# Side-chain substitutions in a minibinder against acylphosphatase

The target is acylphosphatase from Pseudomonas aeruginosa.

Target sequence: MARICLHAYVGGRVQGVGFRQATREEADRLELDGWVRNLDDGRVEVVWEGEEDRAKALERWLGRGPRHAEVSAVEVEQMPLQGIAGFVVRR

Starting minibinder: EKRIVRVLINKKGYSFTLLEEREDKKGKITYSYSITVEKDGKTKEFIFLKTKKEAVKKFKELIKNL

Predicted complex (target, then binder):
């Protein structure tokens, strides 16, 4: 099973709605390493890596977000493995 | 080697995905572009395009006309 790293920008009503915490919880459930942070422009930035099917599952989840979010856009790019251990909320 | 960039836009219950695939086969680099339009988890339209410029233009048109 291939290990991949994905990088995404998430747009919409995605800050102030528990998005970062929900992303960490979902990434933990999917056994993915990485991080999530708010950007000054109102987007959320996520990097995650792990088993390919699980990484794609988080990508699909990001298109929905938690209950109170309204995700209007997700831009995803695959990038080289980063060697991240654990999943954290960054500043 | 194969690299992927995906852009997803959700609007009015539709999901629009623009996919760019870059493939390196023994030094020959090729790009392919496609757009998928989905509603309720079902593909409604699938379009191949030859260039990034054409793909981005068509992507924007589909979303604008919704």

All structures and binding effects described here are model predictions, and experiments might show something different.

## Round 1: Asn10→Leu

Under Asn10→Leu, the predicted affinity of the binder moves downward. Asn10, on the binder's first strand, hydrogen-bonds to the backbone of target Gly63 and Val71 and pairs its main chain with target Ser72. Leucine has no polar side-chain group, which may explain why the variant cannot be placed reliably on the target. The starting sequence remains the working design.

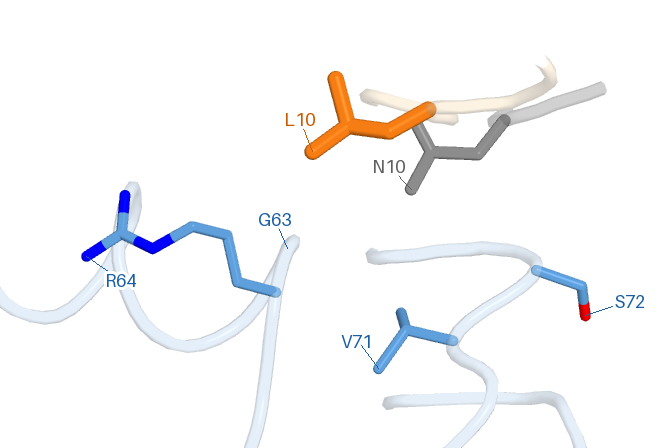
Asn10→Leu, with the old side chain in gray, the new one in orange, and target Gly63, Arg64, Val71 and Ser72 in blue. These views use one predicted model apiece and draw its polar contacts as dashes; the text goes by what most predictions agree on, which may be fewer bonds.

## Round 2: Arg6→Asn/Ile9→Leu

Against the target, the Arg6→Asn/Ile9→Leu variant is predicted to perform worse than the working design. Binder Arg6 forms a salt bridge with Glu59 on a target helix, while binder Ile9 rests against target Ala73. The variant has no well-defined binding position. Losing the charge pair is a plausible cause, but the two substitutions cannot be separated.

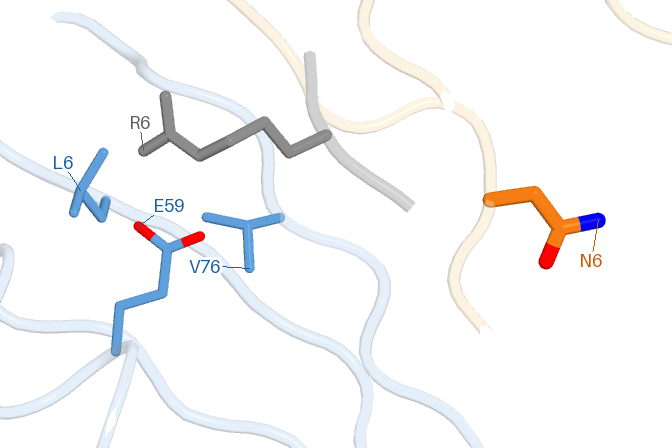
Arg6→Asn, laid onto the earlier design's pose, with target Leu6, Glu59 and Val76.

## Round 3: Ile4→Tyr/Val7→Ile

As a variant of the working design, Ile4→Tyr/Val7→Ile is predicted to be a far stronger binder. Binder Ile4 offers only a main-chain hydrogen bond to target Gln78. Tyrosine keeps it, lies against target Leu6, Lys56, Glu59 and Gln78, and hydrogen-bonds to Glu59. Binder Val7 rests on target Glu75, whereas isoleucine only grazes Val74 and Glu75. The contacts suggest that the broad ring and its hydroxyl supply the gain, although this round does not isolate them. Both substitutions are carried forward.

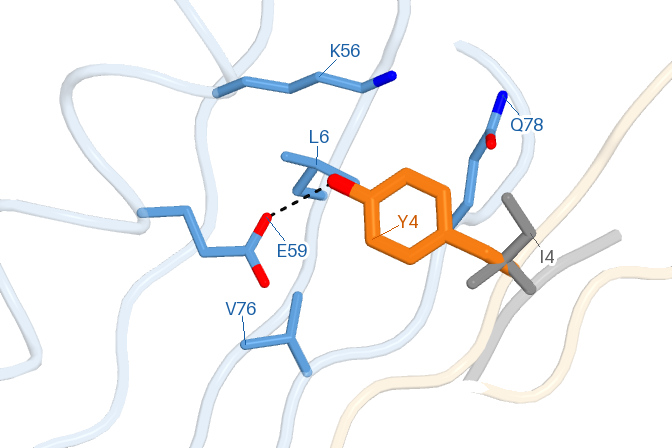
Ile4→Tyr among target Leu6, Lys56, Glu59, Val76 and Gln78.

## Round 4: Val5→Lys

Under Val5→Lys, the computed affinity moves upward. Both side chains lie against target Glu77, and binder Ile7 now settles onto target Glu75. A positive charge probably suits this acidic stretch of the target strand, although no salt bridge appears. Lys5 joins the working design.

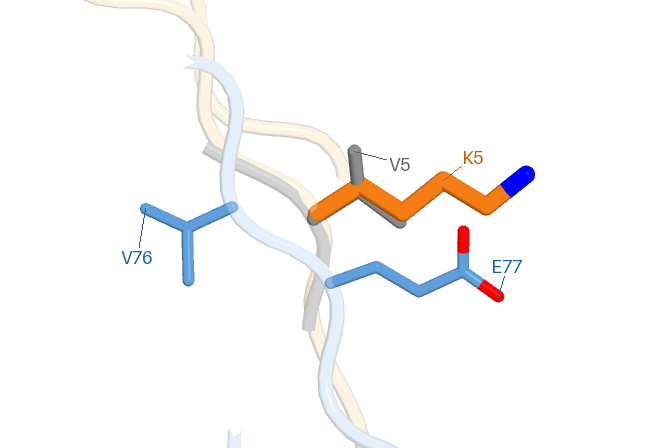
Val5→Lys beside target Val76 and Glu77.

## Round 5: Arg6→Tyr

The Arg6→Tyr variant is expected to perform far worse against the target than the working design. Tyrosine touches target Glu59 and Val76 and replaces the salt bridge to Glu59 with a hydrogen bond. Elsewhere, binder Arg3, Tyr4 and Leu8 lose their packing with target Gln78, Lys56 and Val74, respectively. The rigid ring seems to be accommodated at its neighbors' expense.

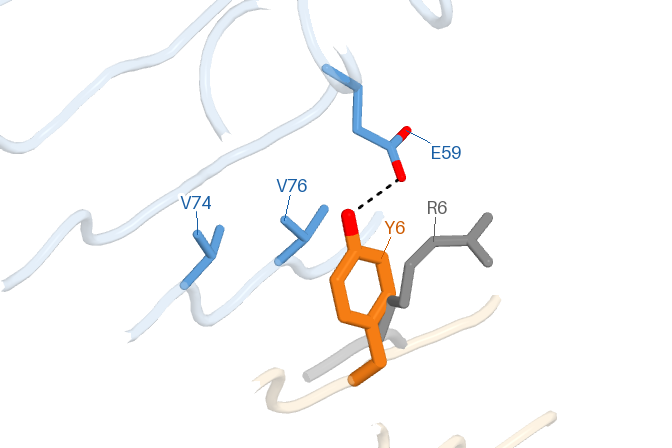
Arg6→Tyr with target Glu59, Val74 and Val76.

## Round 6: Arg6→Asn/Ile7→Asp

Relative to the working design, Arg6→Asn/Ile7→Asp is modelled as a far weaker binder. It removes the arginine paired with target Glu59 and the isoleucine lying on target Glu75, and no dependable arrangement of the complex emerges. Removing a positive charge and adding a negative one probably both disfavor this acidic surface, though their shares are unknown.

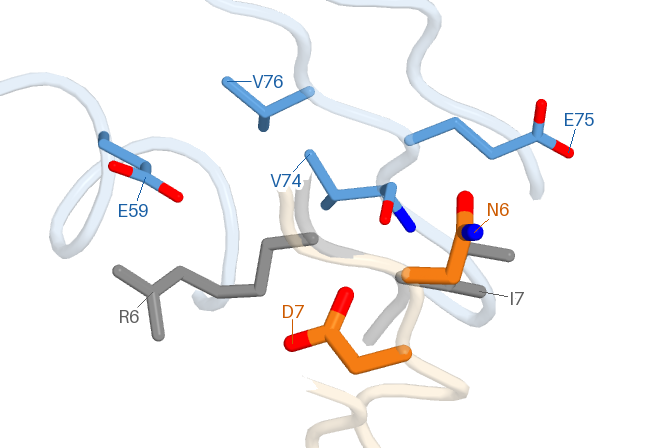
Arg6→Asn/Ile7→Asp, superimposed on the earlier design's pose, with target Glu59, Val74, Glu75 and Val76.

## Round 7: Leu8→Val/Ile9→Val

Under Leu8→Val/Ile9→Val, the predicted affinity falls. Binder position 8 keeps its main-chain bond to target Val74 but loses its packing there, and position 9 goes from resting on target Ala73 to skimming Ser72 and Ala73. Binder Asn10 also loses its bond to target Gly63. The shorter side chains appear to fill the interface less well, and neither is retained.

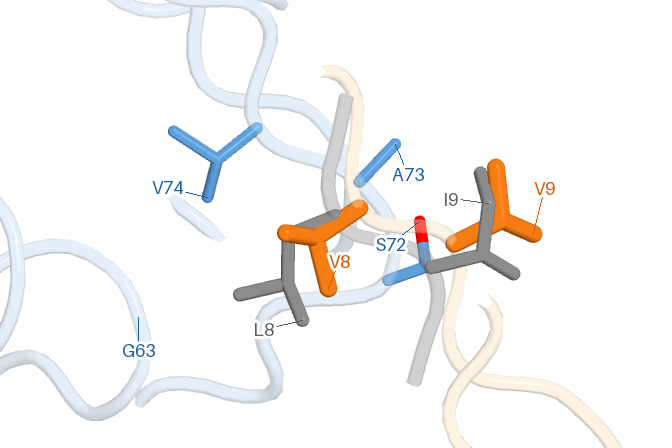
Leu8→Val/Ile9→Val facing target Gly63, Ser72, Ala73 and Val74.

## Round 8: Tyr4→Asn

Against the target, the Tyr4→Asn variant is computed to perform far worse than the working design. The main-chain bond to target Gln78 survives, but the packing with target Leu6, Lys56 and Glu59 disappears, as does the hydrogen bond to Glu59. Binder Arg3 also leaves target Gln78. This single substitution shows the value of the tyrosine, whose reach a short polar side chain apparently cannot match.

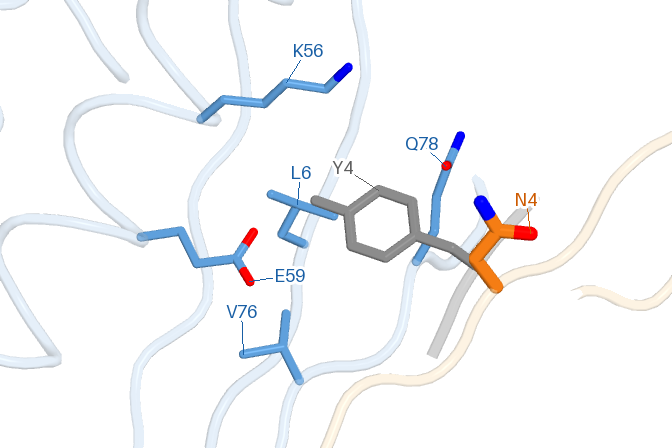
Tyr4→Asn among target Leu6, Lys56, Glu59, Val76 and Gln78.

## Round 9: Leu8→Ile

As a variant of the working design, Leu8→Ile is predicted to be a far weaker binder. Isoleucine preserves both the packing and the main-chain bond with target Val74, yet binder Tyr4 loses touch with target Lys56, and binder Asn10 loses its bond to target Gly63. Moving the side-chain branch next to the backbone may shift how the strand sits, even though size and hydrophobicity hardly change.

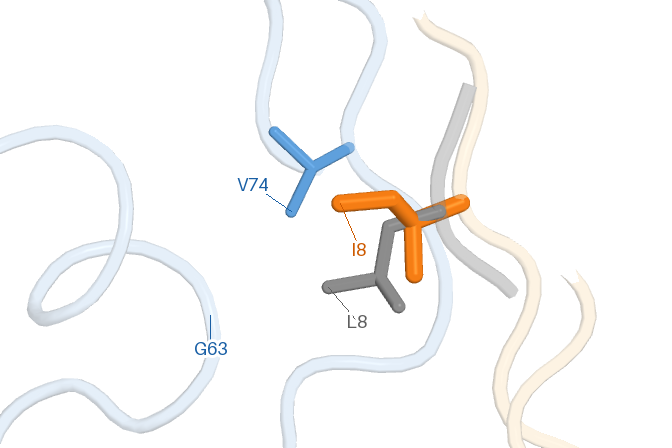
Leu8→Ile with target Gly63 and Val74.

## Round 10: Leu8→Ile/Asn10→Arg

Under Leu8→Ile/Asn10→Arg, the modelled affinity moves downward. Arginine reproduces the asparagine's contacts with target Gly63, Val71 and Ser72, but binder position 8 loses its packing with target Val74, as does binder Tyr4 with target Lys56. The penalty is smaller than for Leu8→Ile alone, so arginine may partly compensate, though its effect alongside Leu8 is unknown.

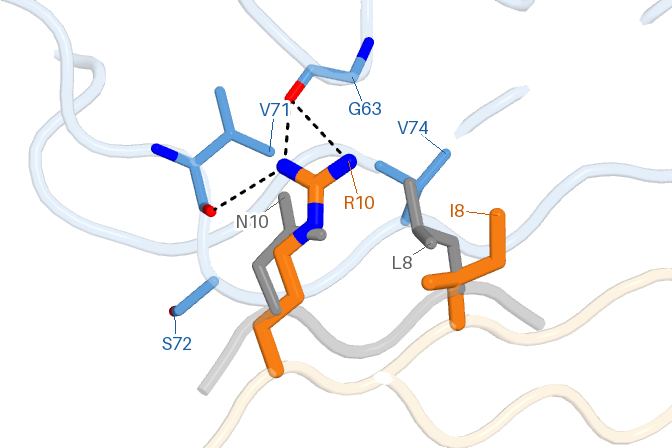
Leu8→Ile/Asn10→Arg beside target Gly63, Val71, Ser72 and Val74.

## Round 11: Arg6→Ser/Phe48→Lys

Against the target, the Arg6→Ser/Phe48→Lys variant is predicted to perform better than the working design. Serine trades the arginine's packing and salt bridge with target Glu59 for a hydrogen bond, keeping the main-chain bond to target Val76. Binder position 48, on the fourth strand, has no lasting target contact before or after. The salt bridge thus appears dispensable, but the contacts do not establish which substitution brings the gain. Both enter the working design.

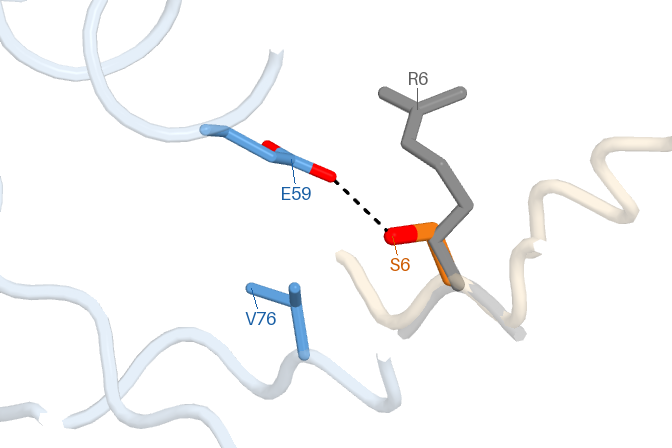
Arg6→Ser with target Glu59 and Val76.

## Round 12: Leu8→Glu/Asn10→Thr

Compared with the working design, Leu8→Glu/Asn10→Thr is expected to be a far weaker binder. Its placement on the target is uncertain. Glutamate puts a charge where leucine meets the nonpolar target Val74, and threonine may be too short to bond to the backbone of target Gly63 and Val71. Either could loosen this end of the strand.

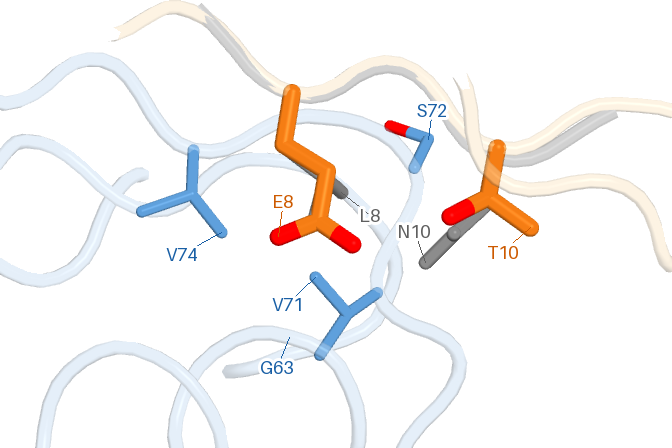
Leu8→Glu/Asn10→Thr, overlaid on the earlier design's pose, with target Gly63, Val71, Ser72 and Val74.

## Round 13: Tyr4→Val/Lys5→Arg

Under Tyr4→Val/Lys5→Arg, the computed affinity declines. Valine keeps the backbone hydrogen bonding to target Gln78 but loses the tyrosine's packing with target Leu6, Lys56 and Gln78 and its bond to Glu59. Arginine preserves the lysine's charge and its contact with target Glu77. In light of round 8, the missing tyrosine is the likelier cause.

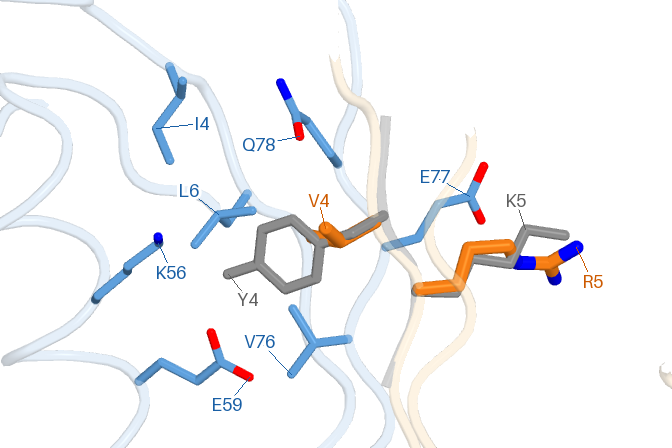
Tyr4→Val/Lys5→Arg with target residues including Leu6, Lys56, Glu59, Glu77 and Gln78.

## Round 14: Ser6→Ile/Leu8→Gln

The Ser6→Ile/Leu8→Gln variant is predicted to perform worse against the target than the working design. Isoleucine lies against target Glu59 and Val76 but cannot supply the serine's hydrogen bond to Glu59. Glutamine gives up the leucine's packing with target Val74. Main-chain pairing persists at both positions, suggesting a mismatch of side-chain polarity at one or both.

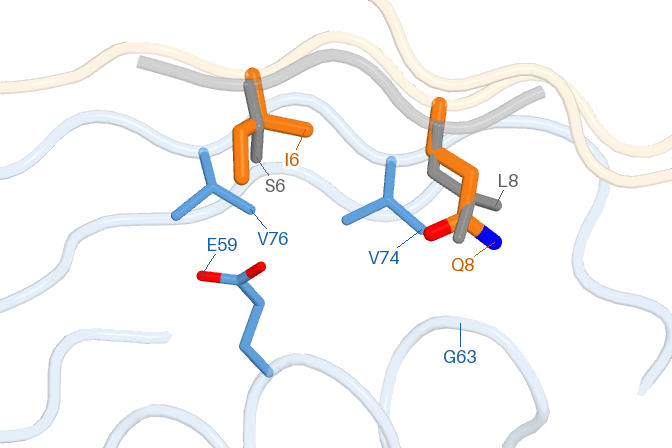
Ser6→Ile/Leu8→Gln facing target Glu59, Gly63, Val74 and Val76.

## Round 15: Arg22→Lys

As a variant of the working design, Arg22→Lys is modelled as an about equally effective binder. Position 22 lies on the binder's second strand, where neither side chain holds a persistent contact with the target, and the charge is conserved. The working design keeps Arg22.

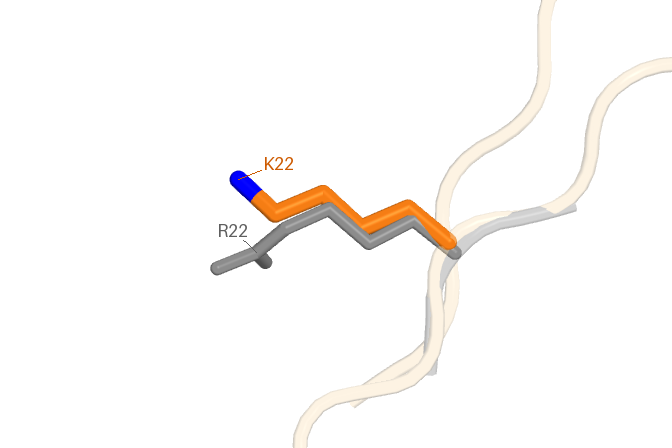
Arg22→Lys, with no target residue near enough to be drawn.

## Round 16: Leu8→Trp/Ile9→Met

Under Leu8→Trp/Ile9→Met, the predicted affinity moves sharply downward. Tryptophan spreads beyond target Val74 to Gly63, Val71, Ser72 and Ala73, methionine maintains the contact with target Ala73, and binder Lys5 gains a salt bridge to target Glu77. However, binder Asn10 loses its bonds to the backbone of target Gly63 and Val71. The bulky indole probably displaces the asparagine, at a cost the added contacts do not repay.

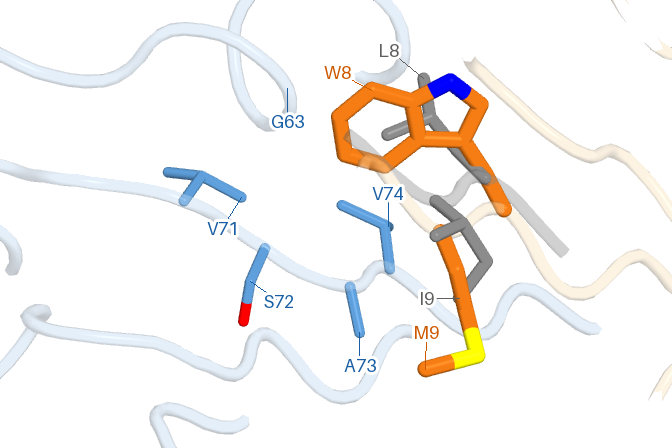
Leu8→Trp/Ile9→Met beside target Gly63, Val71, Ser72, Ala73 and Val74.

## Round 17: Tyr4→Phe/Ser6→Tyr

Against the target, the Tyr4→Phe/Ser6→Tyr variant is computed to perform far worse than the working design. Phenylalanine still touches target Leu6 and Gln78 but loses Lys56, the bond to Glu59 and part of the hydrogen bonding to Gln78. Binder Tyr6 bonds to target Glu59 and lies against it and Val76, while binder Leu8 loses its packing with target Val74, and binder Asn10 its bond to target Gly63. The disturbance echoes round 5, so crowding at position 6 may compound the missing hydroxyl at position 4.

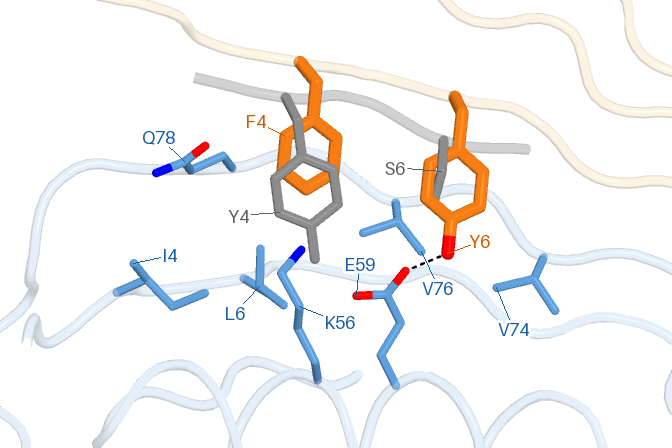
Tyr4→Phe/Ser6→Tyr with target residues including Leu6, Lys56, Glu59, Val74, Val76 and Gln78.

## Round 18: Ile9→Val

The Ile9→Val variant is predicted to bind about as effectively as the working design. Isoleucine rests on target Ala73, whereas valine only brushes Ser72 and Ala73, and binder Tyr4 gains packing with target Glu59. This tolerance suggests that the loss in round 7 comes mainly from Leu8→Val. The working design keeps Ile9.

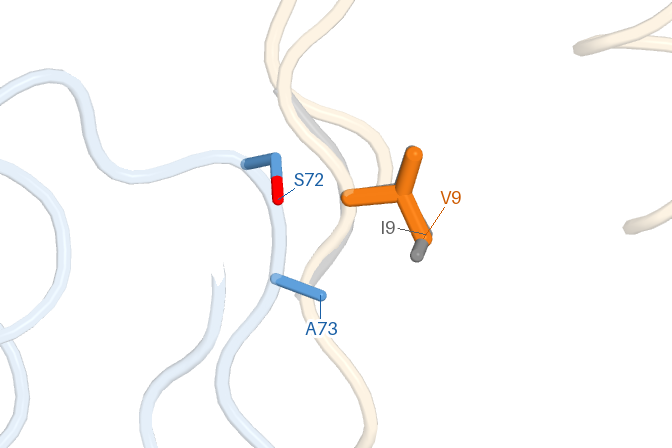
Ile9→Val beside target Ser72 and Ala73.

## The final design

The best design overall is the variant from round 11, which differs from the start by Ile4→Tyr/Val5→Lys/Arg6→Ser/Val7→Ile/Phe48→Lys. It is predicted to bind far better than the starting design, and its interface is modelled with confidence.

Final sequence: EKRYKSILINKKGYSFTLLEEREDKKGKITYSYSITVEKDGKTKEFIKLKTKKEAVKKFKELIKNL

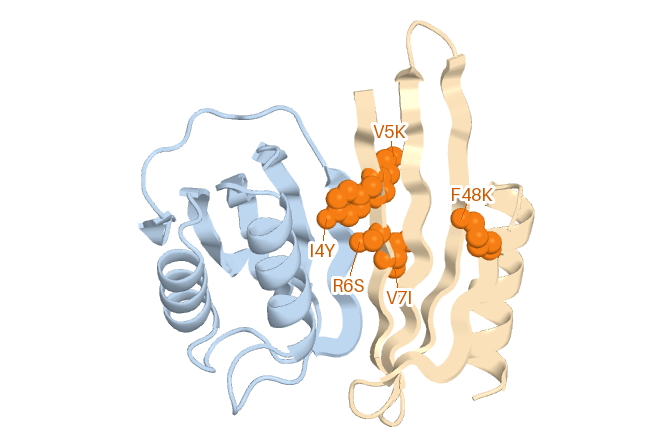
The whole final complex, with the target in pale blue, the binder in pale orange and the side chains that differ from the start as orange spheres.

## What this target wants from a binder

The predictions favor a binder strand that pairs with an exposed target strand, with the main chain of binder positions 4, 6, 8 and 10 bonding to target Gln78, Val76, Val74 and Ser72. Many lower-ranked variants keep this pairing, so side-chain fit appears to decide among them.

Binder position 4 favors tyrosine, whose ring covers target Leu6 and Lys56 while its hydroxyl reaches Glu59. Position 6 favors a small or flexible polar partner for the same glutamate, serine or arginine, although both variants with asparagine there fare poorly. Position 8 favors leucine against target Val74, and even its isomer isoleucine is costly. Position 10 favors a hydrogen-bond donor such as asparagine that can reach the backbone of target Gly63 and Val71.

On the strand's other face, the predictions favor lysine at position 5 near target Glu77, and accept isoleucine at position 7 and either isoleucine or valine at position 9. They argue against shrinking position 4, replacing Leu8 and putting leucine at position 10. They also disfavor acidic residues at positions 7 and 8, though only on the evidence of paired substitutions. Large rings at positions 6 and 8 are likewise best avoided, since they appear to win contacts of their own by disrupting those of their neighbors.